# Designing a nanobody against prefoldin subunit beta

The nanobody covers a helical surface of prefoldin subunit beta from an unclassified Methanosphaera. A methionine and an isoleucine form a small hydrophobic patch there, with acidic residues toward one end and basic residues toward the other.

Target sequence: MDMPQNVQEQLNQFQQVQQQAQSIAMQKQTVTLQINEAKKALDELSKTDDDRDVYRTSGPLLIKTTKADSESELKDNIEMLEIRQKTIEKQEKRIASRLEELQESLQSAMNQMQQ

Starting nanobody: QVQLQESGGGLVQAGGSLRLSCAASERSLNDYIFGWFRQGPGKEREFAAAIIVLVDATYYADSVKGRFTISRDNDKNTVYLQMNSLKPDDTAVYYCAAQPLSQLTSLRRPSGYDYWGQGTQVTVSS

Numbering is sequential along each chain, with no antibody scheme applied. All structures and binding effects described here are predicted by computation, and none is measured.

At the start, four binder side chains gather around target I83: I52 and Y59 from the CDR2 loop, and L104 and L107 from CDR3. Binder L104 also meets target M80, while Y59 and L107 lie against target E79, which forms a salt bridge with binder R108. Farther along, binder V55 and L54 rest on target K86 and K90, respectively. Each mutant is compared with the baseline, meaning the best design so far.

## 1. L104T/S106Y

L104T/S106Y is predicted to bind worse, so the starting design remains the baseline. In CDR3, L104 covers target M80 and I83, while S106 only grazes M80. The mutant has no reliable pose to inspect. A short, polar threonine may cover the patch poorly, or tyrosine may crowd its edge.

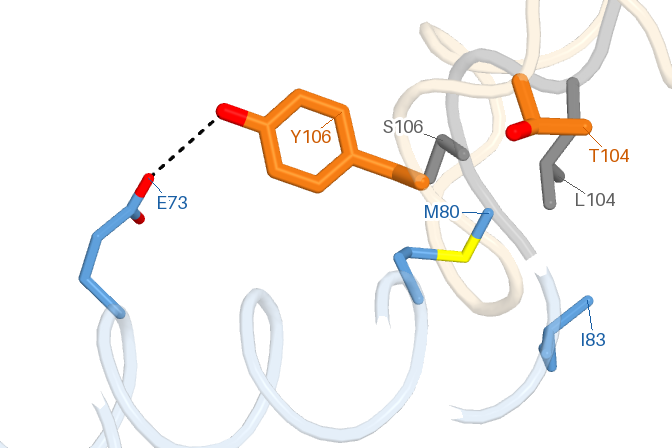
Binder edits L104T/S106Y beside target E73, M80 and I83, with old side chains gray, new ones orange and target residues blue. These views use one predicted model apiece and draw its polar contacts as dashes; the text goes by what most predictions agree on, which may be fewer bonds.

## 2. N30S/V55W

N30S/V55W is favored by the calculation, and both edits enter the baseline. Position 30 in CDR1 makes no lasting contact with either side chain. In CDR2, V55 reaches only target K86, whereas tryptophan spreads across I83, K86, T87 and K90. Elsewhere, the backbone of binder L104 gains a hydrogen bond to target R84, and binder R108 gains a salt bridge to target D76. Broader coverage by the ring is a plausible cause, although the edits are not tested separately.

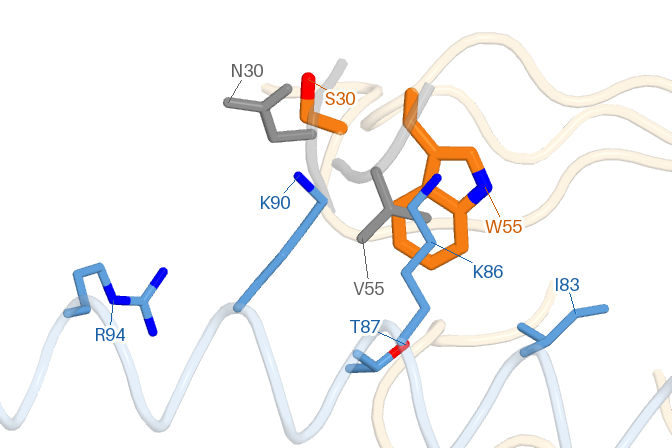
Binder edits V55W/N30S, with target I83, K86, T87, K90 and R94.

## 3. S28T/I52V

By the model, S28T/I52V is more likely to bind, and it becomes the baseline. Neither serine nor threonine at CDR1 position 28 holds a contact with the target. At binder position 52, valine is one carbon smaller than isoleucine but still sits against target I83. The contacts do not explain the gain.

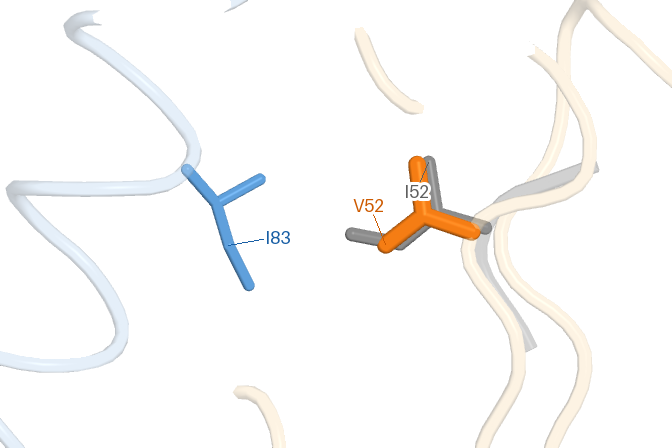
Binder edit I52V beside target I83.

## 4. Y59T/L104R

The calculation strongly disfavors Y59T/L104R, and neither edit is kept. In the baseline, Y59 lies on target E79 and I83, and L104 covers M80 and I83 while its backbone bonds to R84. The mutant cannot be placed with confidence. Threonine probably lacks the reach of the ring, and arginine would bring a positive charge onto a hydrophobic patch near target R84.

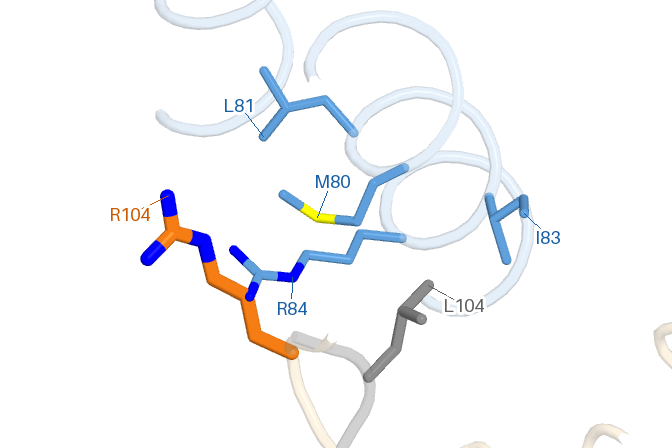
Binder edit L104R laid onto the baseline pose, with target M80, L81, I83 and R84.

## 5. L101I/L107D

L101I/L107D is predicted to bind far worse, so the baseline stands. Both leucines belong to CDR3, where L101 touches target T87 and L107 touches E79 and I83. No dependable pose emerges for the mutant. Aspartate is the likelier culprit, since it would remove nonpolar surface and set a negative charge beside target E79, but the altered branching at 101 could also matter.

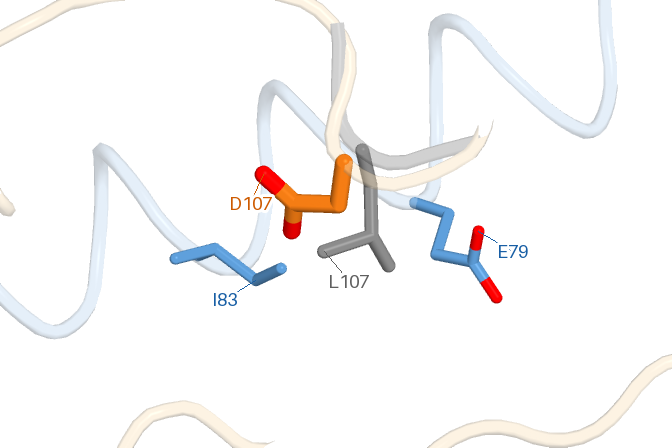
Binder edit L107D overlaid on the baseline pose, with target E79 and I83.

## 6. L54F/W55V

L54F/W55V is predicted to bind better and is carried forward, returning position 55 to its original valine. Where binder L54 touches only target K90, phenylalanine spans T87, K90, Q91 and R94 and makes a backbone hydrogen bond to K90. Valine keeps target K86 and K90 but gives up I83 and T87. Binder L101 also leaves target T87, while R108 adds packing against target E79 and R109 gains a salt bridge to target D76.

In effect, the aromatic ring moves one position along CDR2. It may be better placed at 54, where it can lie on the long carbon stems of the target's lysine and arginine.

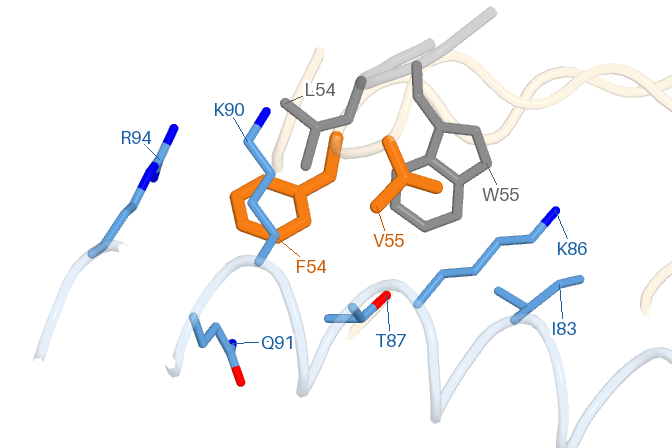
Binder edits L54F/W55V, with target I83, K86, T87, K90, Q91 and R94.

## 7. F54W/L107F

The model rates F54W/L107F less likely to bind, and it is set aside. Binder W54 retains target T87, K90, R94 and the backbone hydrogen bond but misses Q91. Binder F107 meets target E79 and I83, as leucine does. The bond from binder L104 to target R84 and the bridge from binder R109 to target D76 both disappear, suggesting that the bulkier side chains disturb how the nanobody sits.

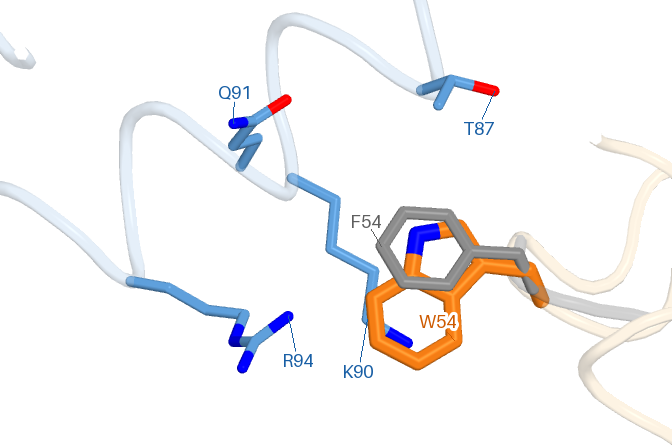
Binder edit F54W, with target T87, K90, Q91 and R94.

## 8. A57V/D114G

A57V/D114G leaves predicted binding about the same, and the baseline is retained. Alanine and valine at CDR2 position 57 both just brush target K86, and CDR3 position 114 has no stable contact before or after. The result fits their marginal part in the interface.

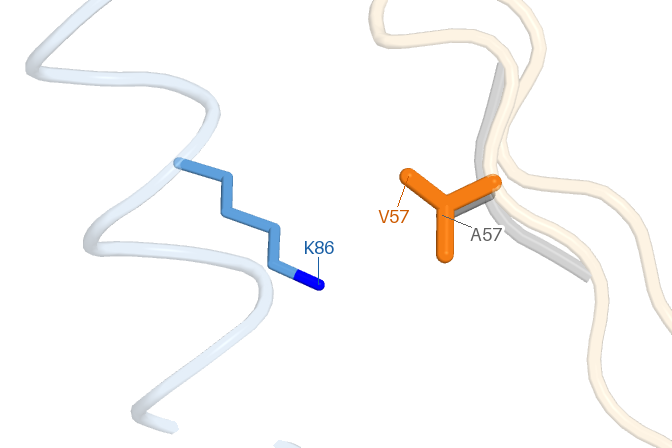
Binder edit A57V beside target K86.

## 9. A57G/L107Y

A57G/L107Y is heavily disfavored by the calculation and is dropped. Glycine loses alanine's faint touch on target K86. Binder Y107 keeps target E79 and I83 and adds a hydrogen bond to E79, but binder Y59 no longer rests on that glutamate. The larger ring may disrupt neighboring packing, and glycine may loosen CDR2. An added hydrogen bond does not by itself make a better design.

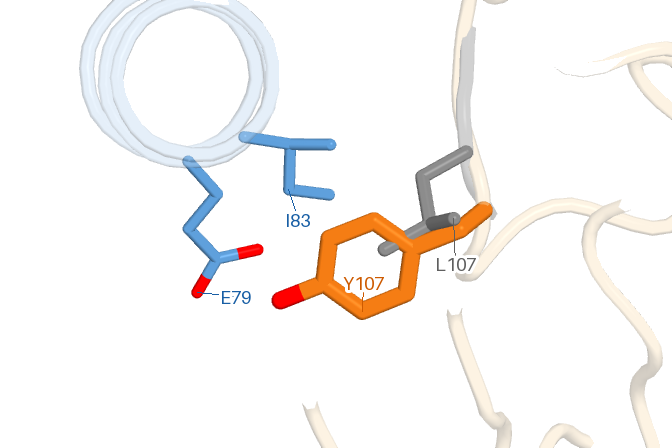
Binder edit L107Y, with target E79 and I83.

## 10. V52Q/L104I

With V52Q/L104I, the nanobody is predicted to bind worse, so the baseline holds. Glutamine preserves valine's contact with target I83 and adds a hydrogen bond to T87, and binder I33 now also reaches I83. Binder I104 still covers target M80 and I83 but lacks the backbone bond to R84. That loss, or the cost of putting a polar amide beside the hydrophobic patch, may outweigh the new contacts.

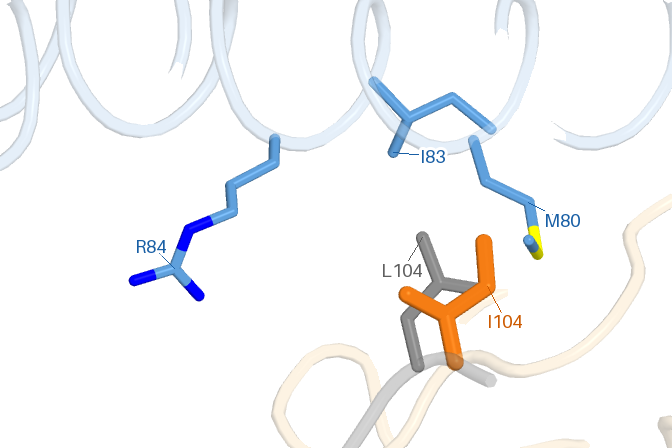
Binder edit L104I, with target M80, I83 and R84.

## 11. L104M/R108Y

L104M/R108Y is much less likely to bind, by the model, and is not adopted. Methionine stays on target M80 and I83 without the backbone bond to R84. Tyrosine at CDR3 position 108 still lies against target E79, but a hydrogen bond replaces the salt bridge, and binder L107 loses its E79 contact. Removing a positive charge at the acidic end probably hurts, though its share cannot be separated from that of L104M.

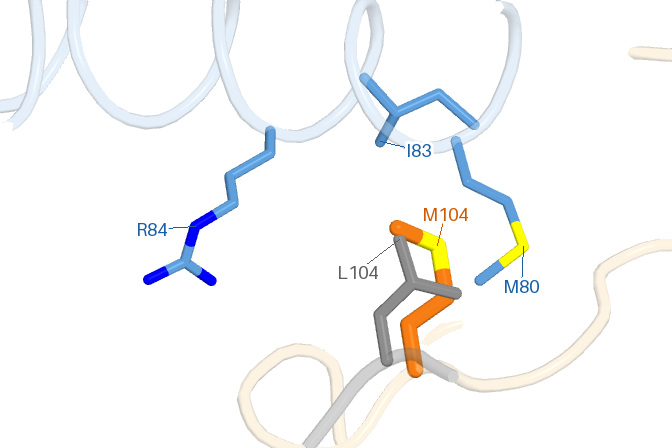
Binder edit L104M, with target M80, I83 and R84.

## 12. F54V/Y59E

Predicted binding is far worse for F54V/Y59E, and both edits are discarded. The baseline has F54 across target T87, K90, Q91 and R94, and Y59 on E79 and I83. The mutant's placement is too uncertain to assign contacts. Valine is presumably too small to replace the ring, and glutamate would face a like charge in target E79.

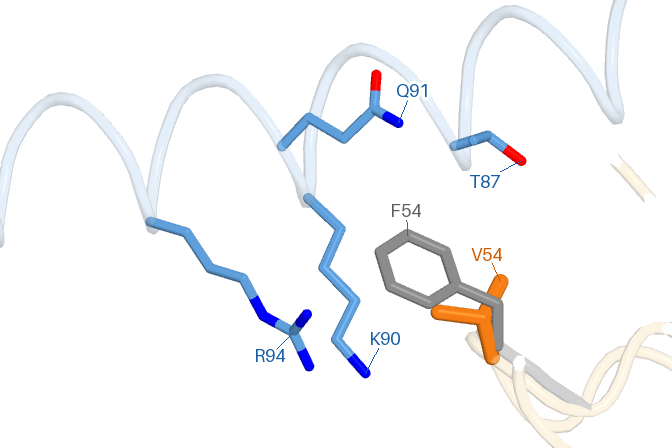
Binder edit F54V laid onto the baseline pose, with target T87, K90, Q91 and R94.

## 13. F54W/R108Y

F54W/R108Y is strongly disfavored by the calculation, leaving the baseline in place. Tryptophan again misses target Q91, and tyrosine again trades the salt bridge with target E79 for a hydrogen bond. Binder L107 comes away from both E79 and I83, and binder R109 loses target D76. Both mutants containing R108Y lose packing at L107, which hints that the arginine helps seat this part of CDR3.

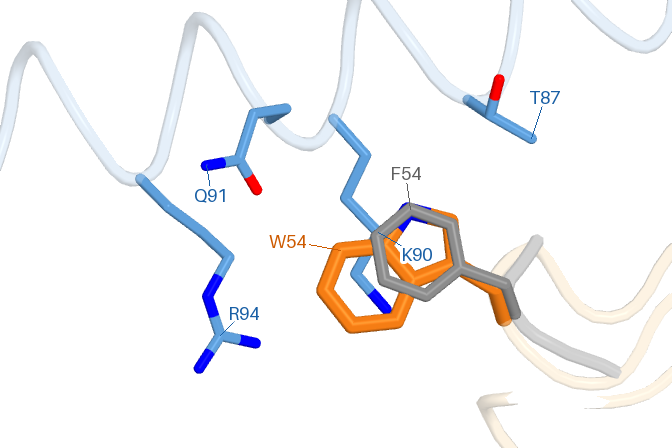
Binder edit F54W beside target T87, K90, Q91 and R94.

## 14. F54S/L107A

The model finds F54S/L107A far less likely to bind, so it goes no further. Serine keeps the backbone hydrogen bond to target K90 but none of the ring's packing. Alanine scarcely reaches target E79 and I83, and binder L104 loses its bond to target R84. Small side chains appear to leave too much of the helix uncovered.

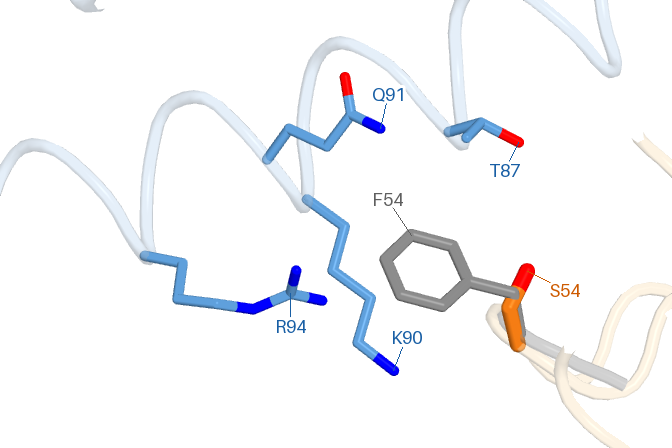
Binder edit F54S, with target T87, K90, Q91 and R94.

## 15. I33V/F54L

I33V/F54L is predicted to bind worse and is not kept. Position 33 in CDR1 has no persistent contact in either form. Binder L54 holds target T87, K90 and the backbone bond but falls short of Q91 and R94, and the bond from binder L104 to target R84 is lost. This suggests that reach matters at 54 as well as hydrophobicity, although I33V could act indirectly.

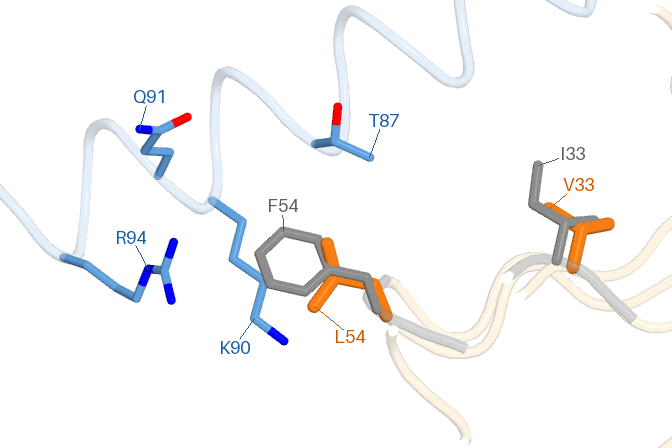
Binder edits F54L/I33V, with target T87, K90, Q91 and R94.

## The final design and what the target wants

The best design is mutant 6, which carries S28T/N30S/I52V/L54F relative to the start. It is predicted to bind far better than the starting nanobody, with moderate confidence in the modelled interface.

Final nanobody: QVQLQESGGGLVQAGGSLRLSCAASERTLSDYIFGWFRQGPGKEREFAAAIVVFVDATYYADSVKGRFTISRDNDKNTVYLQMNSLKPDDTAVYYCAAQPLSQLTSLRRPSGYDYWGQGTQVTVSS

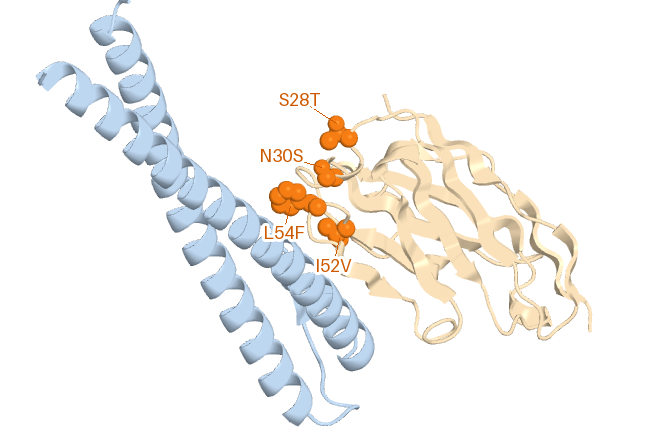
The whole final complex, with the target pale blue, the binder pale orange and side chains that differ from the start as orange spheres.

The predictions favor a binder that surrounds target I83 with nonpolar surface: a compact valine at 52, tyrosine at 59 and leucines at 104 and 107. Binder L104 also covers target M80 and bonds through its backbone to R84. Toward the basic end, they favor phenylalanine at 54, spanning target T87, K90, Q91 and R94, beside a small valine at 55. At the acidic end, they favor binder arginines at 108 and 109, paired with target E79 and D76.

Because the edits come in pairs, the cautions for single positions are inferences. The predictions argue against acidic residues at binder 59 or 107, polar or charged residues at 104, and tyrosine in place of R108. They also point to a close fit: mutants with larger or smaller side chains at 54 or 107 are disfavored relative to the final design, as are those with even isoleucine or methionine at 104.